The target was a thioredoxin domain-containing protein from Alphaproteobacteria.

Target sequence: MLKRFTAIFVFILATVGLSTNAQARSDEIYGFMSWDAAAVQAAIVNGEQVVVNVWAEWCPSCRAQRKTLHAVLQQNPDAYADVKVFAINIDDRPRPQQVGSHRISGSAARTTLIFFNGGVEVAVYGGQQAGQIADLLSF

Starting binder sequence: LEEIIRRMRRNLQEIQEELDEMEREIEDELDNEDLDEEAEEELMQMLQDLSDMIVMIIKIMRALDQ

Predicted structure:
Amino acid sequence: MLKRFTAIFVFILATVGLSTNAQARSDEIYGFMSWDAAAVQAAIVNGEQVVVNVWAEWCPSCRAQRKTLHAVLQQNPDAYADVKVFAINIDDRPRPQQVGSHRISGSAARTTLIFFNGGVEVAVYGGQQAGQIADLLSF
Amino acid sequence: LEEIIRRMRRNLQEIQEELDEMEREIEDELDNEDLDEEAEEELMQMLQDLSDMIVMIIKIMRALDQ
Repeated sequence: MLKRFTAIFVFILATVGLSTNAQARSDEIYGFMSWDAAAVQAAIVNGEQVVVNVWAEWCPSCRAQRKTLHAVLQQNPDAYADVKVFAINIDDRPRPQQVGSHRISGSAARTTLIFFNGGVEVAVYGGQQAGQIADLLSF
Repeated sequence: LEEIIRRMRRNLQEIQEELDEMEREIEDELDNEDLDEEAEEELMQMLQDLSDMIVMIIKIMRALDQ
């Protein structure tokens, strides 16, 4: 059998995810998780609701978007208890180049949210109002 | 009436797939490191507009599925 696909090379893929952790900047203010490609993939496969936030520290609209997302989640914590938010700081190195079907295109990718829910994948760009985020969380 | 609604939903799904493809094409264009700032901003505006249309289509299809 072809088990010599060499699950050993799987370790190479896992190290990429670990190298992108947000050691330099924590998302502790809002409790967003550091980017973890394996954790995101597992959550999506398990049918969990995932939001990926692409941001930069120097980006005012990114900070506003993150604040709005957090506020929406806090408005109904029981309803959103299972929503997992992962953050990608575009200044981190190495940085993921792809999330789901979307490329993370340098500094242009900032102020982006990518929603995964039940097989639906939707990216939104630029700032959103709270009602728009709530709608996206209900897909 | 149900046949008309199913046809509408199918048409909307096809439009969404075309918009999704356009979105990926623009994302590929944004990977071009030679873009100047105005070209990048224009492409980002196109992504915002596409995303708004995709979201609206999804909302309409959900209303049709009720």

All structures were computer models, and every effect on binding was predicted from them rather than measured.

## Mutant 1: Q16M, D28R, I58A

The starting binder served as the first template, the best design so far and the one receiving substitutions. Its Q16 had no steady target contact, D28 formed a salt bridge with target R103, and I58 packed against target F139. With Q16M, D28R and I58A, predicted binding was much weaker, and the template was kept. No reliable binding pose emerged. Charge repulsion at position 28 and lost nonpolar bulk at 58 were both plausible causes.

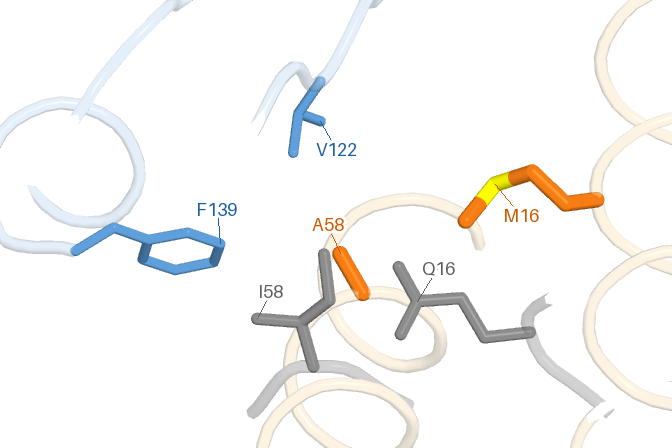
Binder substitutions I58A and Q16M with target V122 and F139, showing old side chains in gray, new ones in orange and target residues in blue. Each close-up shows one of several predicted models, with close polar atoms joined by dashes; a bond that most other predictions lack is treated as absent in the text.

## Mutant 2: K59R

K59R replaced a second-helix lysine that packed against target D135 and F139 and formed a salt bridge with D135. The mutant scored below the template and was dropped. Arginine kept the salt bridge but neither packing contact, suggesting that in this pose the lysine contributed fit as well as charge.

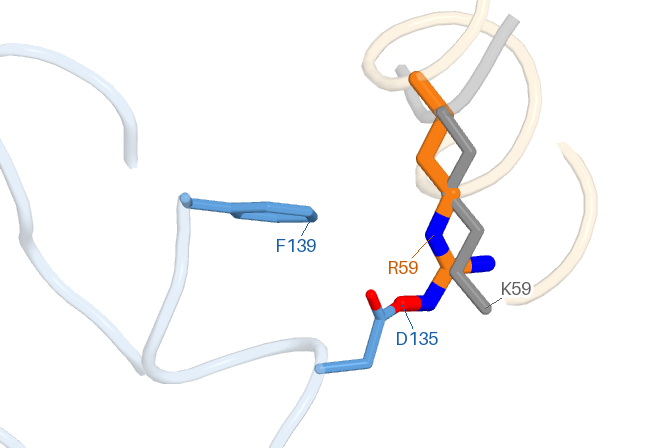
Binder K59R with target D135 and F139.

## Mutant 3: E40R

Binder E40, in the second helix, rested against target A108 and was changed to arginine. The result was a large predicted loss, so E40 stayed. The complex could not be modelled with confidence. The original contact offered little explanation, although a longer, positive side chain may have been unwelcome near the target's R103 and R110.

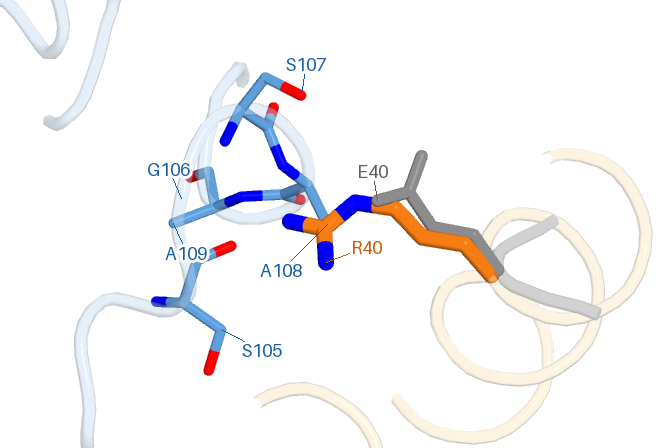
Binder E40R laid onto the template's pose, with target residues S105 through A109.

## Mutant 4: D28N, L47Q, I58L

These substitutions altered the binder's D28 salt bridge to target R103, its L47 packing on target Y125 and its I58 packing on target F139. Predicted binding was weaker, and none was retained. N28 hydrogen-bonded to R103, Q47 still lay against Y125, and L58 contacted target V122 as well as F139. Giving up a charge pair or placing an amide against the aromatic ring may have been costly, but the effects could not be separated.

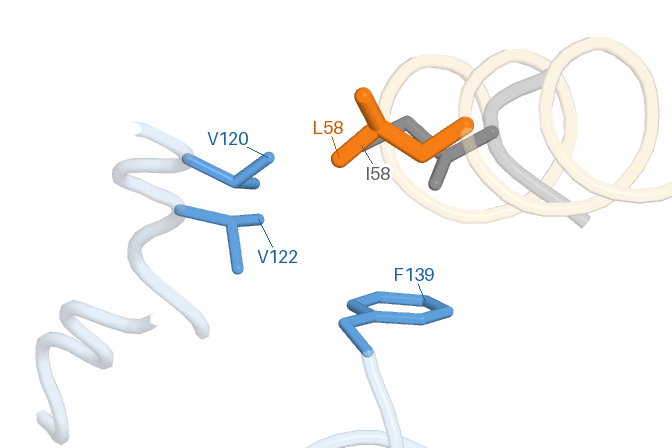
Binder I58L with target V120, V122 and F139.

## Mutant 5: E23I

In the binder's first helix, E23 both hydrogen-bonded to and packed against target Y125. E23I produced a large predicted gain and became the template.

Isoleucine kept the packing without the hydrogen bond, and the pose shifted. Binder R24 gained a hydrogen bond and packing with target S101, while binder E27 came to lie against Y125. Binder S51 lost its hydrogen bond to the target A123 backbone, and K59 lost its salt bridge and packing with target D135. A branched hydrocarbon probably suited the tyrosine better than a carboxylate, which is costly to remove from water, though the rearrangement may also have contributed.

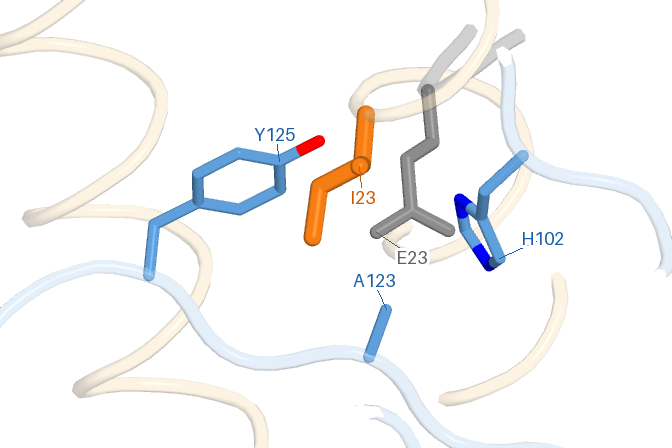
Binder E23I with target H102, A123 and Y125.

## Mutant 6: I58K

In the new template, binder I58 packed against target V122, D135 and F139. I58K scored far below that template and was discarded. It gave no dependable pose. Despite the nearby aspartate, a charged amine was probably a poor match for the nonpolar surface of V122 and F139.

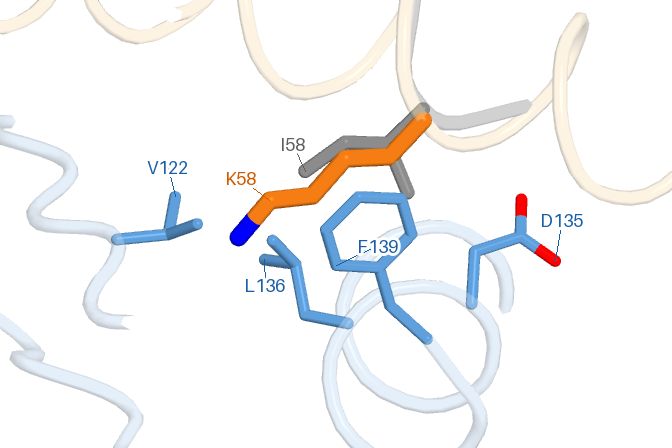
Binder I58K laid onto the template's pose, with target V122, D135, L136 and F139.

## Mutant 7: R24S

R24S shortened a first-helix side chain that hydrogen-bonded to and packed against target S101. Predicted binding became much weaker, and arginine was kept. Serine formed hydrogen bonds with the S101 backbone and target H102 but lacked the packing. This suggested that the new bonds could not replace the long side chain's coverage of the target loop.

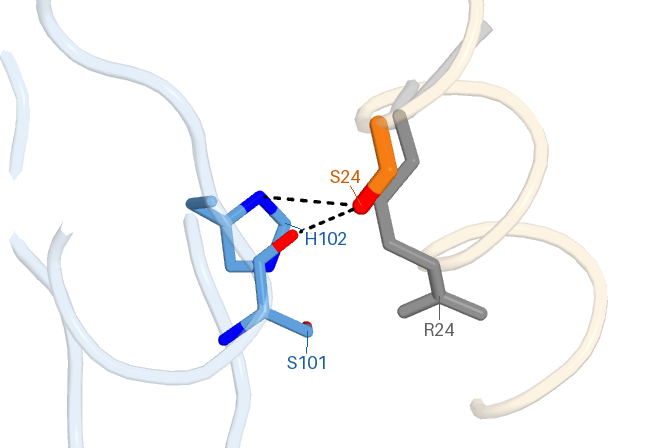
Binder R24S with target S101 and H102.

## Mutant 8: E27K

Binder E27 packed against and hydrogen-bonded to target H102 and Y125, and also bonded to the backbone of target R103. Its replacement with lysine brought a large predicted loss, leaving the template unchanged. The binder could not be placed reliably. Glutamate accepts hydrogen bonds whereas lysine's amine donates them, so the substitution likely dismantled this polar network.

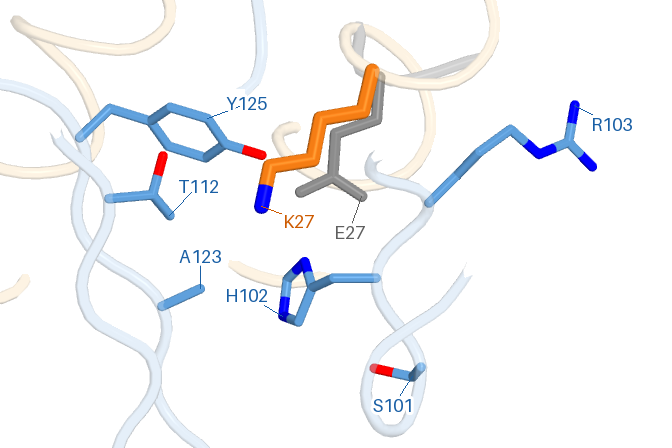
Binder E27K laid onto the template's pose, with target residues including H102, R103 and Y125.

## Mutant 9: Q13L, E29I, I58A

Q13L and E29I changed first-helix residues with no steady target contact, while I58A shortened the side chain facing target V122, D135 and F139. This mutant scored far below the template and was set aside. L13 and I29 made no steady contacts either, and A58 retained only F139. The pose moved, and binder M44 lost its packing on target A108. Reduced bulk at 58 was a likely cause, though this mutant did not isolate it.

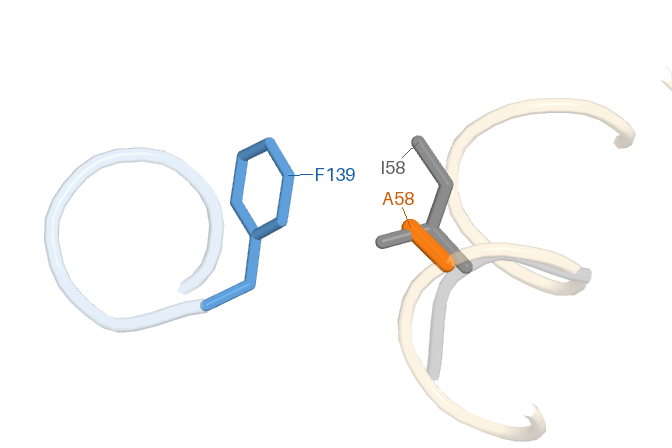
Binder I58A with target F139, the old binder laid onto the new pose.

## Mutant 10: V55N

V55, in the binder's second helix, packed against target Q132. With asparagine there, predicted binding was much weaker, so valine remained. The modelled pose was unreliable. Although Q132 is polar, the contact probably depended on a compact nonpolar surface, and asparagine is also a relatively poor helix former.

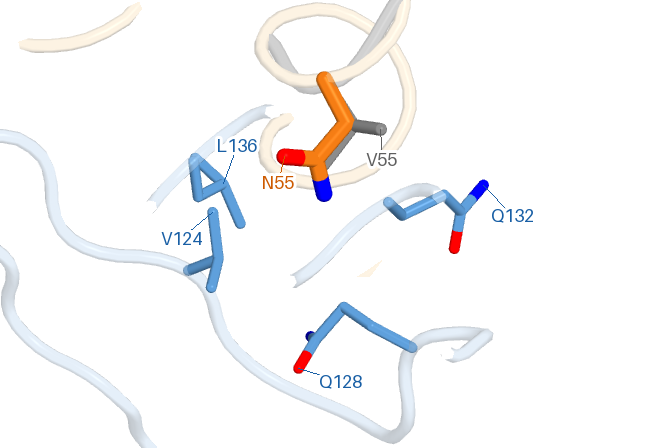
Binder V55N laid onto the template's pose, with target V124, Q128, Q132 and L136.

## Mutant 11: S51D

Binder S51 sat against target V124 and Y125 and hydrogen-bonded to the Y125 backbone. S51D caused a large predicted loss and was not adopted. No well-defined complex was obtained. Aspartate likely pressed a larger, charged group against the target strand, and it could not donate a hydrogen bond as the serine hydroxyl could.

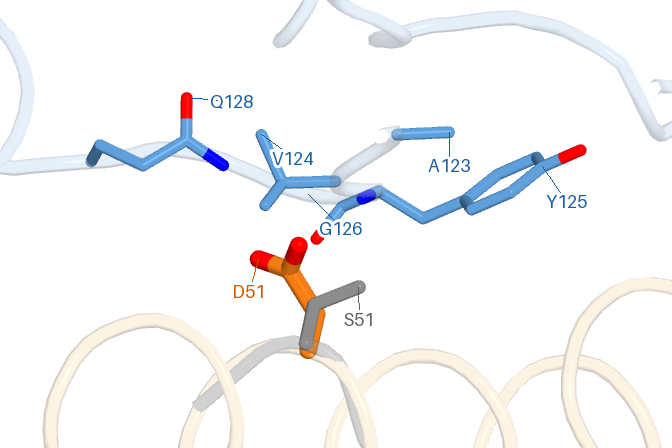
Binder S51D laid onto the template's pose, with target A123, V124, Y125, G126 and Q128.

## Mutant 12: I23V, K59E, R62Q

Binder I23 packed on target Y125, K59 only grazed target D135, and R62 formed a salt bridge with D135 while packing against it and target S138 and F139. Combining I23V, K59E and R62Q made predicted binding much weaker, and the template stood. The pose was uncertain. Removing both positive charges near D135 and adding a negative one was probably unfavorable, although the smaller valine may also have mattered.

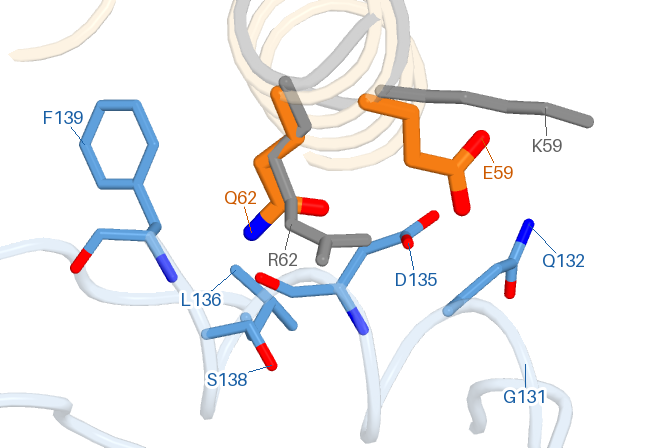
Binder R62Q and K59E laid onto the template's pose, with target residues including D135, S138 and F139.

## Mutant 13: Q48L, S51A, I58E

Along the binder's second helix, Q48 brushed target Y125, S51 lay against V124 and Y125 and bonded to the latter's backbone, and I58 covered target V122, D135 and F139. The triple mutant scored far below the template and was dropped. It had no credible pose. Alanine lacked the serine hydroxyl, and glutamate would have put a negative charge beside D135 and its nonpolar neighbors, so either could have contributed.

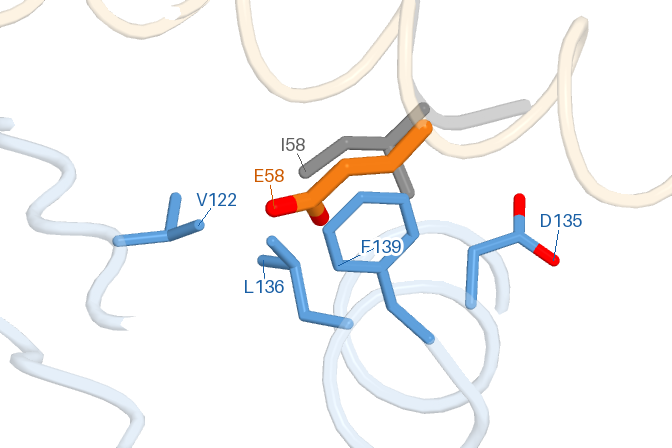
Binder I58E laid onto the template's pose, with target V122, D135, L136 and F139.

## Mutant 14: D20P, I23L, R24F

These substitutions fell in the first helix, where D20 marginally contacted target E121, I23 packed on target Y125, and R24 bonded to and packed against target S101. A large predicted loss followed, and none was kept. Modelling did not settle on a pose. Proline could have distorted the helix, and phenylalanine could not reproduce arginine's hydrogen bond, but no single cause was established.

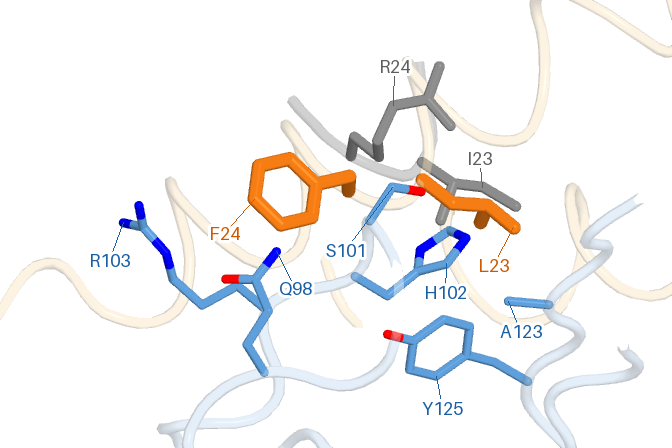
Binder I23L and R24F laid onto the template's pose, with target residues including S101, H102 and Y125.

## Mutant 15: I58A

I58A was next tested alone, trimming the binder side chain that contacted target V122, D135 and F139. Predicted binding was much weaker than for the template, which was retained. Alanine made only glancing contact with target V120 and F139, while binder I54 gained packing on V122. That apparently failed to compensate, supporting a need for nonpolar bulk at position 58.

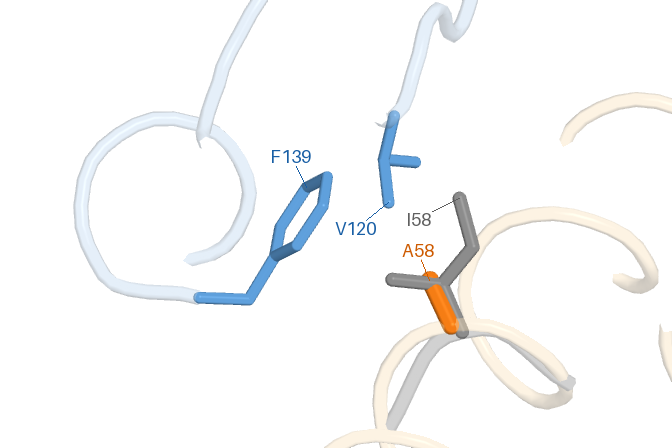
Binder I58A with target V120 and F139, the old binder laid onto the new pose.

## Mutant 16: D28R, M44E, S51Q

In the template, D28 paired with target R103, M44 packed on target A108, and S51 fitted against target V124 and Y125 with a hydrogen bond to the backbone. Together, D28R, M44E and S51Q gave a large predicted loss and were discarded. No trustworthy pose was found. Repulsion from R103, a charge against A108 and crowding at the strand were all possible reasons.

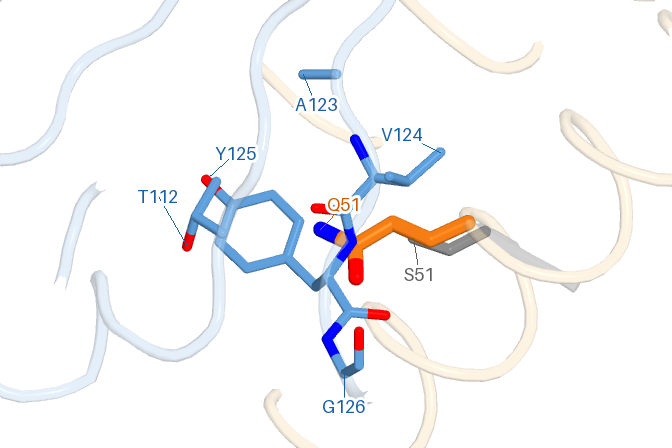
Binder S51Q laid onto the template's pose, with target T112 and A123 through G126.

## Mutant 17: I23L

I23L exchanged the binder residue packed against target Y125 for its isomer. The mutant scored far below the template, so isoleucine stayed.

Leucine still packed on Y125, but the surrounding contacts changed. Binder Q48 gained packing on Y125, V55 reached target L136, and S51 regained its bond to the target A123 backbone. Meanwhile, binder R24 lost its hydrogen bond to target S101, E27 its packing on Y125, and S51 its packing on target V124. Hydrophobicity alone was evidently insufficient, and isoleucine's branching close to the backbone probably helped seat the neighboring residues.

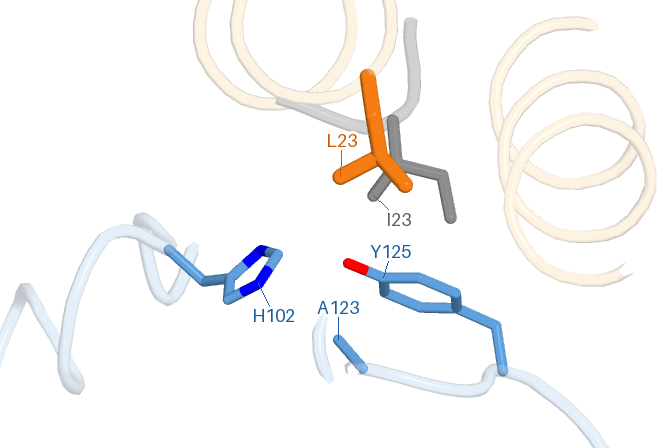
Binder I23L with target H102, A123 and Y125.

## Mutant 18: I54A, I58V, R62K

Binder I54 lightly touched target V122, A123 and V124, and I58 packed on target V122, D135 and F139. R62 lay against target D135, S138 and F139 and formed a salt bridge with D135. Shortening all three through I54A, I58V and R62K left predicted binding much weaker, and the template was kept.

A54 only brushed V122, and V58 retained just F139. K62 kept the salt bridge and the packing on S138 and F139, adding a hydrogen bond to S138. Elsewhere, binder D20 bonded to target H102 and V55 contacted target L136, but the binder lost R24's bond to S101, D31's packing on R103 and S51's packing on Y125. Smaller side chains may collectively have loosened the fit.

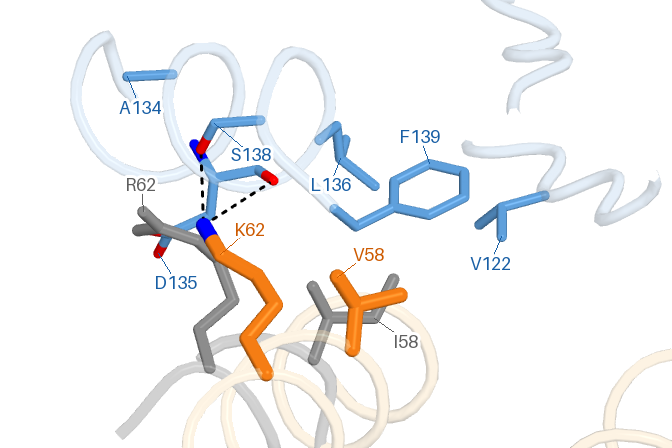
Binder R62K and I58V with target residues including V122, D135, S138 and F139.

## Mutant 19: Q13L, K59R, M61I

Binder Q13 had no steady target contact, K59 made slight contact with target D135, and M61 packed on target F139. With Q13L, K59R and M61I, predicted binding was stronger, and all three were carried forward.

L13 lightly touched F139, I61 maintained the packing on that ring, and R59 both packed against D135 and formed a salt bridge with it. The restored charge pair and the nonpolar surroundings of F139 may each have helped, but none of the substitutions could be credited individually. K59R alone had given a predicted loss in the starting binder, where lysine already made the salt bridge, so its effect may have depended on the pose.

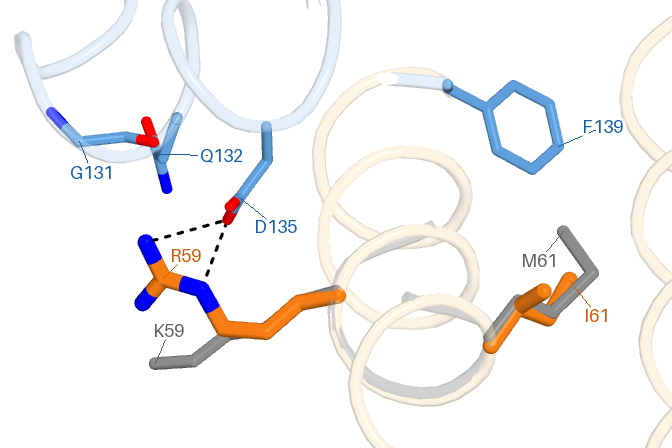
Binder K59R and M61I with target G131, Q132, D135 and F139.

## Final design and target preferences

Mutant 19 was the best design overall, carrying Q13L, E23I, K59R and M61I. It scored far above the starting binder, and its interface was modelled with confidence.

Final binder sequence: LEEIIRRMRRNLLEIQEELDEMIREIEDELDNEDLDEEAEEELMQMLQDLSDMIVMIIRIIRALDQ

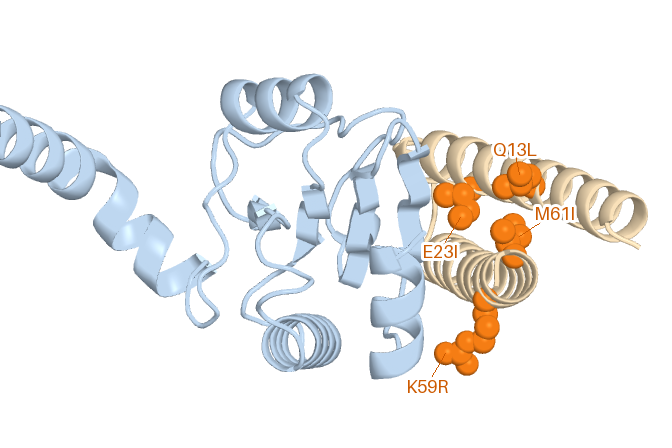
The final complex, with the target in pale blue, the binder in pale orange and side chains that differ from the start as orange spheres.

The predictions favored a close fit around target Y125. Isoleucine at binder position 23 outperformed both glutamate and leucine, with L47 also packing on the ring and a small serine at 51 bonding to the backbone. Along the target loop from S101 to S105, the favored arrangement was a long arginine at binder position 24, a hydrogen-bond-accepting glutamate at 27, and aspartates at 28 and 31 paired with target R103. Binder L30, E40 and M44 covered target A108.

On the other side of the interface, the predictions favored nonpolar side chains: binder V55 against target Q132, I58 against target V122 and F139, and I61 against F139. Binder R59 and R62 supplied positive charge beside target D135, although the support for positions 59, 61 and 62 came from modelled contacts and combined substitutions.

The changes to avoid, according to single-substitution predictions, were charge reversal at binder positions 27 and 40, shortening R24, aspartate at 51, a polar amide at 55, and a small or charged residue at 58. Even a change between isomers at position 23 carried a large predicted cost, so this target appeared to demand matching shape as well as matching chemistry.